# Substitutions in a minibinder against a Eubacteriales phosphoesterase

The starting design is a 70-residue minibinder that rests its first strand, a loop and its first helix against a phosphoesterase from Eubacteriales.

Target sequence: MYKIGVISDTHGLLREEVMSQLEDCQLILHAGDINKPEILTTLERIAPLKVVRGNNDKGEWAEALPEQLRFTVEGKNFFMVHNKKDFIKDRTGIDVMICGHSHKYSCNLEGETYVLNPGSCGKRRFDLAITMAILTINQGQMEIKQIDLPH

Starting design: MELRVEDVEIIVKAIPDSQFNEAFWAYQAIKFLPPGSEAVKVEARRREEGGRITYTFRIYYIPAEELRRQ

Backbone model:
């Protein structure tokens, strides 16, 4: 079983509860709005990290981040970008499209493509829940679970 | 020894005189390989359009399990 932690919109806060959920993951995905480069350093100590730049990520450290990524993990094709407005239109061959920005968790199967926003696991904005996703791949079968965190 | 292929696409904002050039992004793409892998060859393609640069990397590598075999 291959386990992926999917987070977004930390906005300078990496919660202990988030790190606990990530400890047994083989890969961490961060969909942007990190706000502090130290969060990336901390996440990289837990597992390999793939990250995209969010709209609030400024400075030289943020310029070193890609804005969009397309990659394959365990035979599944991923596309990640911070704002869903920047999703590529042709989803052929993409198993999972990941975004953040809205701070609202959502996971929908659109055709053969999962469209996932893990929500925000960082500073609470308005009355939105604090969330993340755990994505598992087991013998080519994928499962996506919402994790609600205390706040 | 088994040679595998990984394709990675990285899209960045086009910034004049950026210190983050093709070589930098190639090294970032190599980080997408499974841990313990050895990159053997990287083929890169670059396309600039609409204020963005798309880097397409094809990485030929030896997975960790093949490296441990003798």
């Amino acid at each position: 079983m291959y386990k992926i932690g999917v987070i977004s919109d930390t906005h300078g806060l990496l919660r202990e509860e988030v790190m606990s959920q990530l400890e047994d993951c083989q890969l961490i995905l961060h969909a942007g709005d990190i706000n502090k480069p130290e969060i990336l350093t901390t996440l990289e100590r837990i597992a390999p990290l793939k990250v995209v730049r969010g709209n609030n990520d400024k400075g030289e450290w943020a310029e070193a981040l890609p804005e969009q990524l397309r990659f394959t993990v365990e035979g599944k094709n991923f596309f990640m970008v911070h704002n869903k407005k920047d999703f590529i239109k042709d989803r052929t061959g993409i198993d999972v499209m990941i975004c953040g920005h809205s701070h609202k968790y959502s996971c929908n199967l659109e055709g053969e493509t999962y469209v996932l926003n893990p929500g925000s696991c960082g500073k609470r904005r308005f009355d939105l829940a604090i969330t993340m996703a755990i994505l598992t791949i087991n013998q080519g079968q994928m499962e996506i679970k919402q994790i609600d965190l205390p706040h | 020894m088994e040679l595998r292929v990984e394709d990675v696409e990285i899209i960045v904002k086009a910034i004049p005189d950026s210190q983050f050039n093709e070589a930098f992004w190639a090294y970032q793409a190599i980080k997408f390989l499974p841990p313990g892998s050895e990159a053997v060859k990287v083929e890169a393609r670059r396309r600039e359009e609409g204020g963005r640069i798309t880097y397409t990397f094809r990485i030929y590598y030896i997975p960790a399990e093949e490296l441990r075999r003798q």

All structures and outcomes here come from computing and comparing models of the complex, not from measurement.

Along the binder's strand, E9 pairs backbone to backbone with target R70, and I11 with target E67 and Q68. The binder's loop lies beside target E60, E63 and A64, while its helix covers target A64, L65, P66, K50 and L69. Every substitution is in the binder, and each variant is compared with the running best, initially the starting design.

1. What does W25L do, given that the tryptophan lies against target A64, L65 and P66? The modelled interface deteriorates sharply, and W25 stays. The variant has no reliable placement on the target, probably because leucine cannot cover the surface spanned by the broad indole ring.

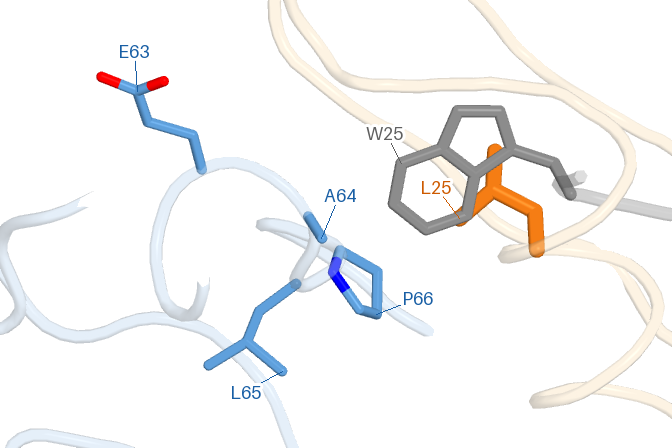
W25L is shown with target E63, A64, L65 and P66, with the old side chain gray, the new one orange and target residues blue. These views use one predicted model apiece and draw its polar contacts as dashes; only those that persist from model to model count as bonds in the text.

2. Binder F32 rests on target K50 and L69, so what follows from F32R? Predicted binding is far weaker, and the substitution is dropped. The binder's position becomes uncertain. A positive charge plausibly suits neither the nonpolar leucine nor the like-charged lysine.

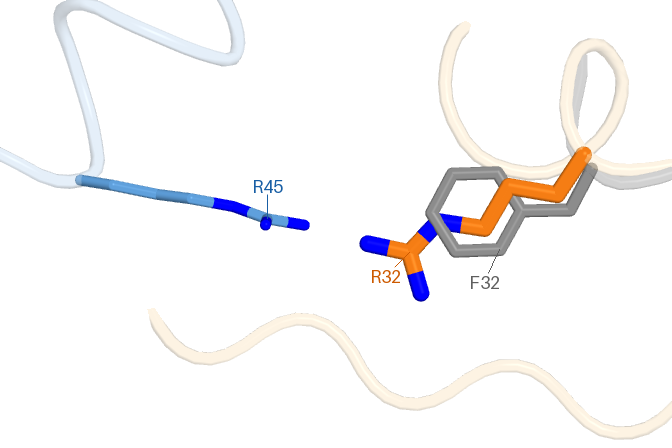
F32R is shown with target R45, the old binder superimposed on the new pose.

3. How does F32V fare, with a small branched side chain replacing the ring on target K50 and L69? The modelled interface deteriorates, so F32 remains. Valine touches target K50 and forms a backbone hydrogen bond to it, but loses L69, suggesting that it is too short to bridge the patch.

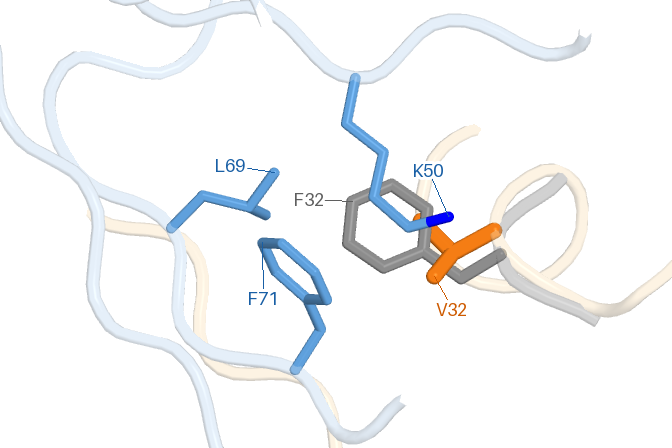
F32V is shown with target K50, L69 and F71.

4. What if F32N puts a neutral amide where the ring meets target K50 and L69? Predicted binding is weaker, and the variant is set aside. Asparagine only grazes target L49 and K50. A new salt bridge from binder K31 to target E44 apparently cannot make up for the lost nonpolar contact.

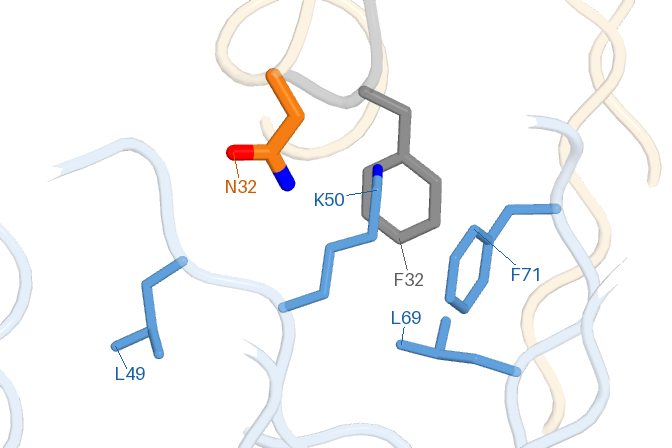
F32N is shown with target L49, K50, L69 and F71.

5. Binder I10 sits in the first strand against target L69; what is the effect of I10E? The modelled interface deteriorates greatly, and I10 is retained. No dependable arrangement emerges, perhaps because pressing a carboxylate against leucine strips away its water without supplying a polar partner.

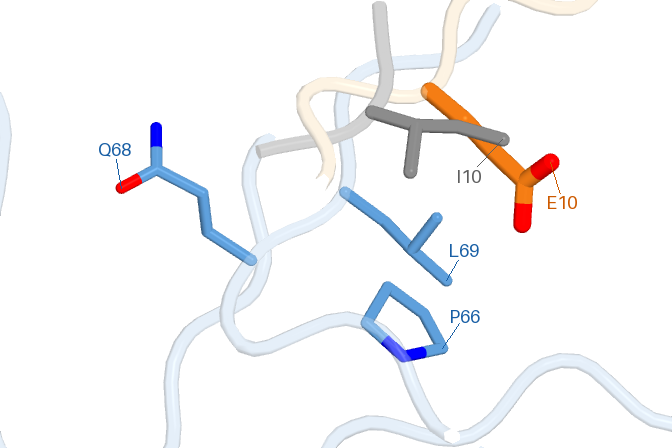
I10E is shown with target P66, Q68 and L69.

6. What happens when R52S shortens a third-strand arginine that just brushes target Q68? Predicted binding is about the same, and R52 stays. Serine makes no lasting contact, while binder K13 settles against target E67 and binder V12 leaves target P66. The arginine seems to contribute little in this design.

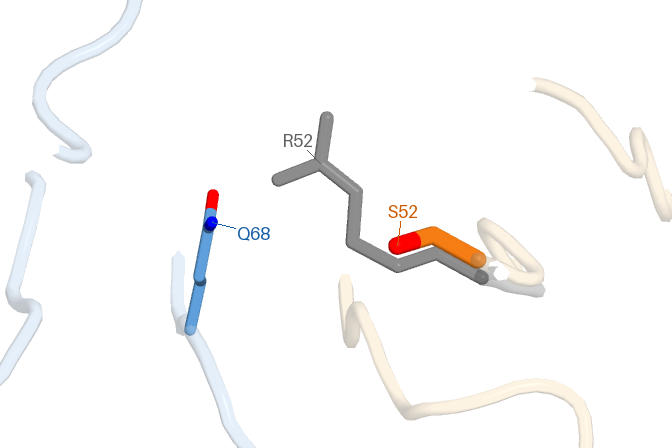
R52S is shown with target Q68.

7. How does F20Y affect the loop, where the phenylalanine lies on target E63 and A64? The modelled interface is essentially no better or worse, so F20 is kept. Tyrosine preserves those contacts and hydrogen-bonds to the backbone of target E60. Binder P35 meets target P48, but binder V12 and I15 lose target P66 and E63, so gains and losses may cancel.

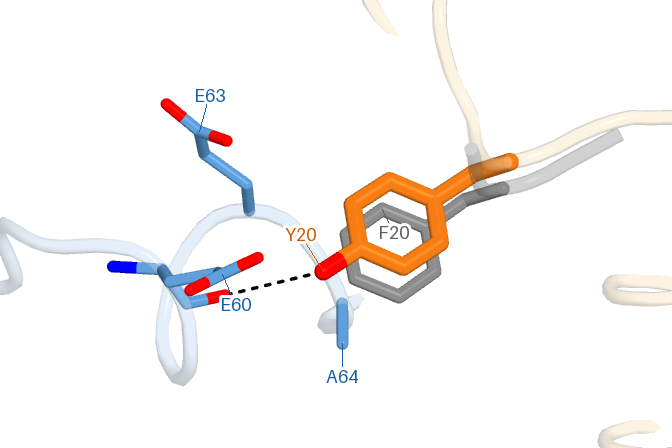
F20Y is shown with target E60, E63 and A64.

8. In the binder's loop, Q19 hydrogen-bonds to target E60; what comes of Q19N? Predicted binding hardly changes, and Q19 remains. The shorter amide finds no stable partner. Again binder P35 gains target P48 while binder V12 and I15 lose their contacts. The hydrogen bond appears dispensable, possibly because water can replace it.

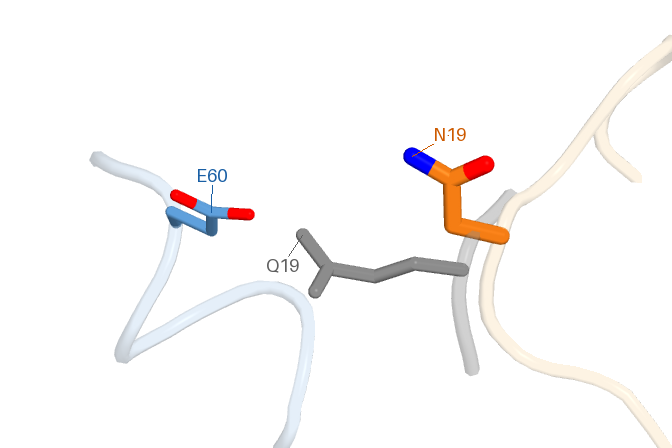
Q19N is shown with target E60.

9. What results when F32D replaces the ring on target K50 and L69 with an acid? Predicted binding is much weaker, and F32 stays. The binder cannot be placed with confidence. Although aspartate could in principle pair with lysine, this patch probably needs nonpolar cover for the leucine and the lysine's hydrocarbon stem.

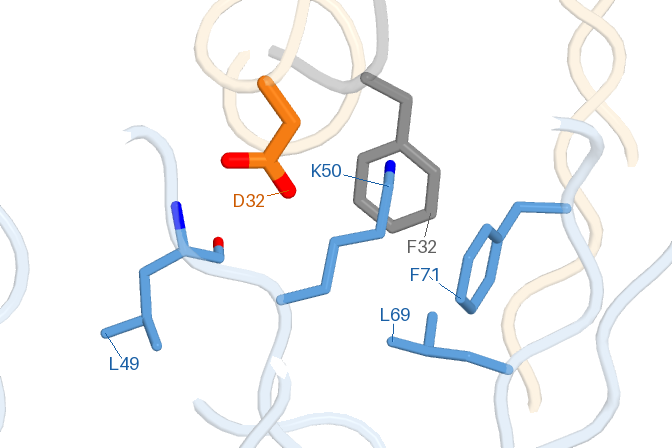
F32D is shown with target L49, K50, L69 and F71.

10. How does the design respond to F32A, which trims the side chain on target K50 and L69 to a methyl group? The modelled interface deteriorates severely, and the variant is discarded. Its docking is uncertain. Since alanine adds no charge, loss of the ring's bulk seems enough to explain the result.

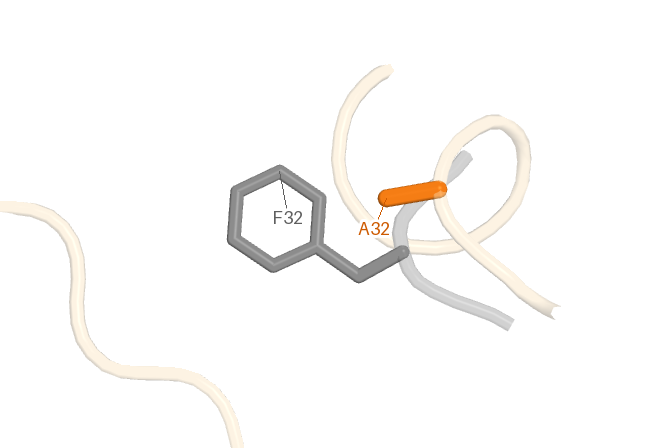
F32A is shown with the old binder superimposed on the new pose.

11. What does F20A do by removing the loop's ring from target E63 and A64? Predicted binding stays roughly level, and the running best stands. Alanine has no persistent contact, and binder V12, I15 and Q19 lose target P66, E63 and E60, respectively. The contacts do not explain why so much can go at so little cost.

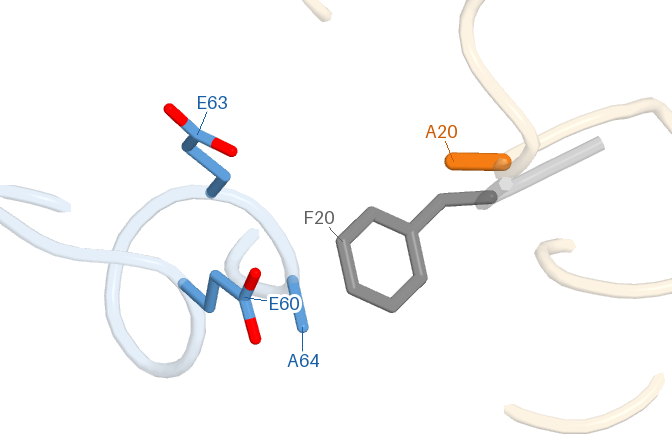
F20A is shown with target E60, E63 and A64.

12. Binder E6, in the first strand, hydrogen-bonds to the backbone of target T72; how does E6Q fare? The modelled interface improves, and this variant becomes the running best. Glutamine only skims target T72, while binder K31 gains a backbone hydrogen bond to target K50. Removing a negative charge may help against this rather acidic target, though the local contact does not account for the gain.

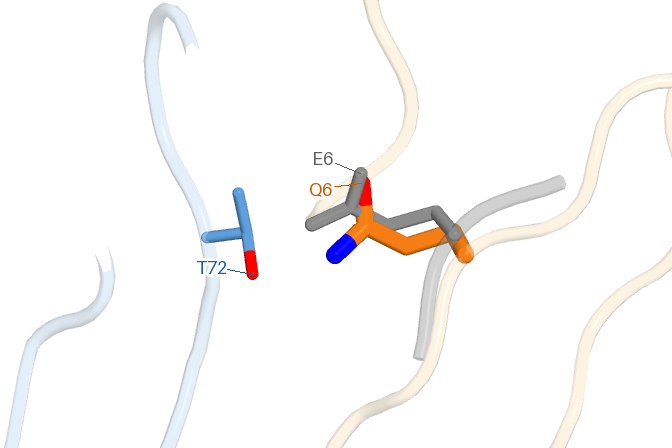
E6Q is shown with target T72.

13. With E6Q in place, what does W25L do where the tryptophan covers target A64, L65 and P66? Predicted binding is again far weaker, so W25 is retained. The model offers no trustworthy placement, which supports the inference that this patch needs a broad ring.

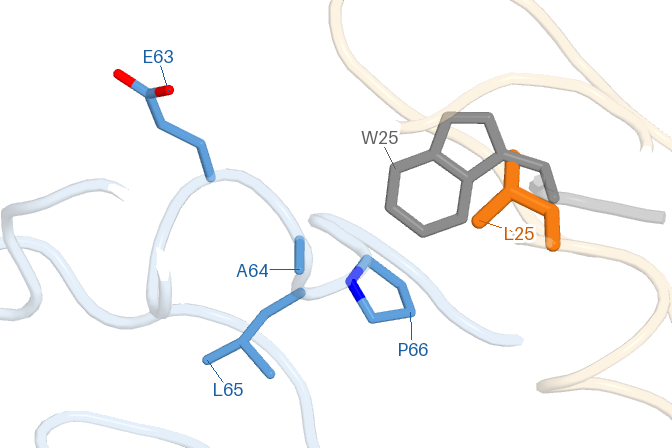
W25L is shown with target E63, A64, L65 and P66.

14. Binder F32 now touches target F71 as well as K50 and L69; what is the effect of F32R here? The modelled interface deteriorates steeply, and F32 remains. The complex has no well-defined arrangement, presumably because arginine's charge is a poor match for this largely nonpolar site.

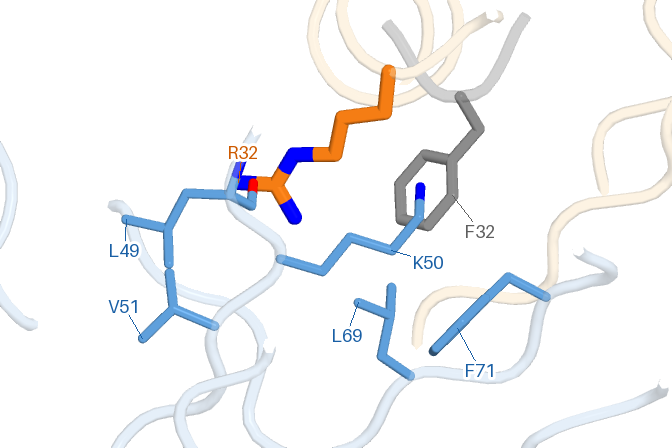
F32R is shown with target L49, K50, V51, L69 and F71.

15. What follows from K13N, at a first-strand lysine that scarcely reaches target E67? There is little change in predicted binding, and K13 stays. Asparagine lies against target E67 and hydrogen-bonds to it, but that may merely offset the loss of lysine's longer-range attraction to the acid.

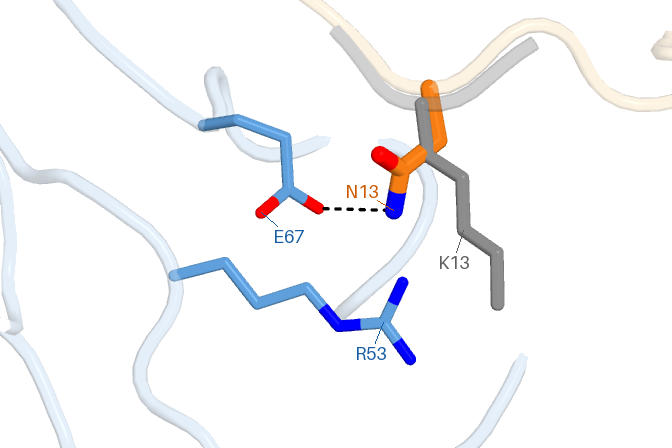
K13N is shown with target R53 and E67.

16. Binder I11 pairs its backbone with target E67 and Q68 and leans on Q68; what does I11T bring? Predicted binding is stronger, and I11T joins E6Q in the running best. Threonine keeps those contacts and adds a hydrogen bond to target Q68. Its branched shape probably maintains the strand while its hydroxyl suits the polar neighbor.

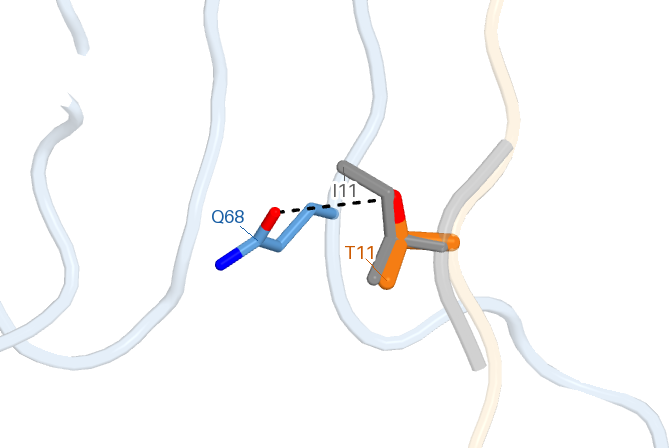
I11T is shown with target Q68.

17. What happens when Q19R replaces the loop glutamine that hydrogen-bonds to target E60? The modelled interface holds about steady, and Q19 is kept. Arginine forms a salt bridge with target E60, but the cost of shedding water and fixing a flexible side chain may absorb the benefit.

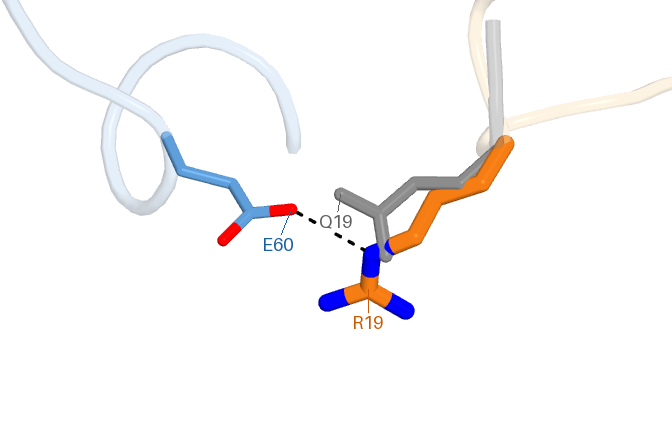
Q19R is shown with target E60.

18. How does F32I fare, with an aliphatic side chain replacing the ring on target K50, L69 and F71? Predicted binding is weaker, so F32 stays. Isoleucine touches the same residues, so the contacts alone do not explain the decline. A larger, flat ring may simply fit them more closely.

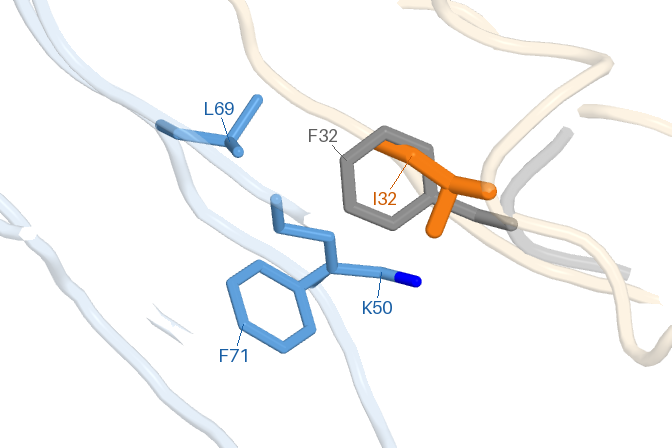
F32I is shown with target K50, L69 and F71.

The best design overall is E6Q/I11T, with a confidently modelled interface and far stronger predicted binding than the starting design.

Final design: MELRVQDVEITVKAIPDSQFNEAFWAYQAIKFLPPGSEAVKVEARRREEGGRITYTFRIYYIPAEELRRQ

In its model, binder Q6 hydrogen-bonds to the backbone of target T72, and binder R52 forms salt bridges with target E67 and D86. No variant tests R52 in this setting.

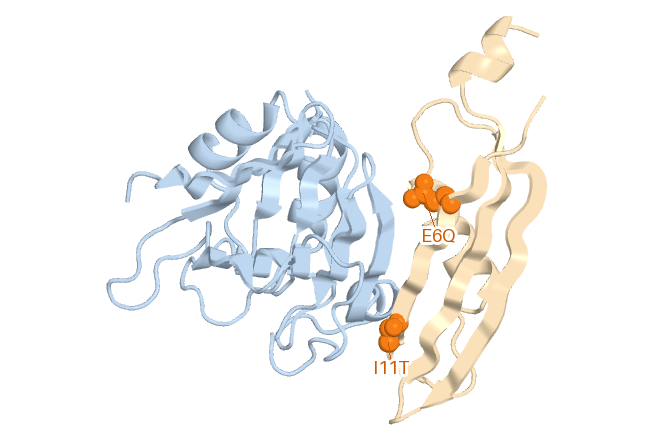
The whole final complex is shown with the target pale blue, the binder pale orange and the side chains of E6Q/I11T as orange spheres.

Against this target, the predictions favor a binder strand paired with the backbone of target E67, Q68 and R70, supported by nonpolar anchors. These are a broad ring at binder W25 over target A64, L65 and P66, an aromatic ring at binder F32 over target K50, L69 and F71, and a hydrophobic side chain at binder I10 against target L69. Along the binder's strand, they prefer neutral glutamine to glutamate at position 6, and threonine at position 11, where it can hydrogen-bond to target Q68.

Binder positions 13, 19, 20 and 52 tolerate the substitutions tried, and new polar contacts at 13, 19 and 20 bring no clear predicted gain. The predictions argue against shrinking binder W25 to leucine, placing an acid at position 10, or exchanging F32 for a smaller, polar or charged side chain.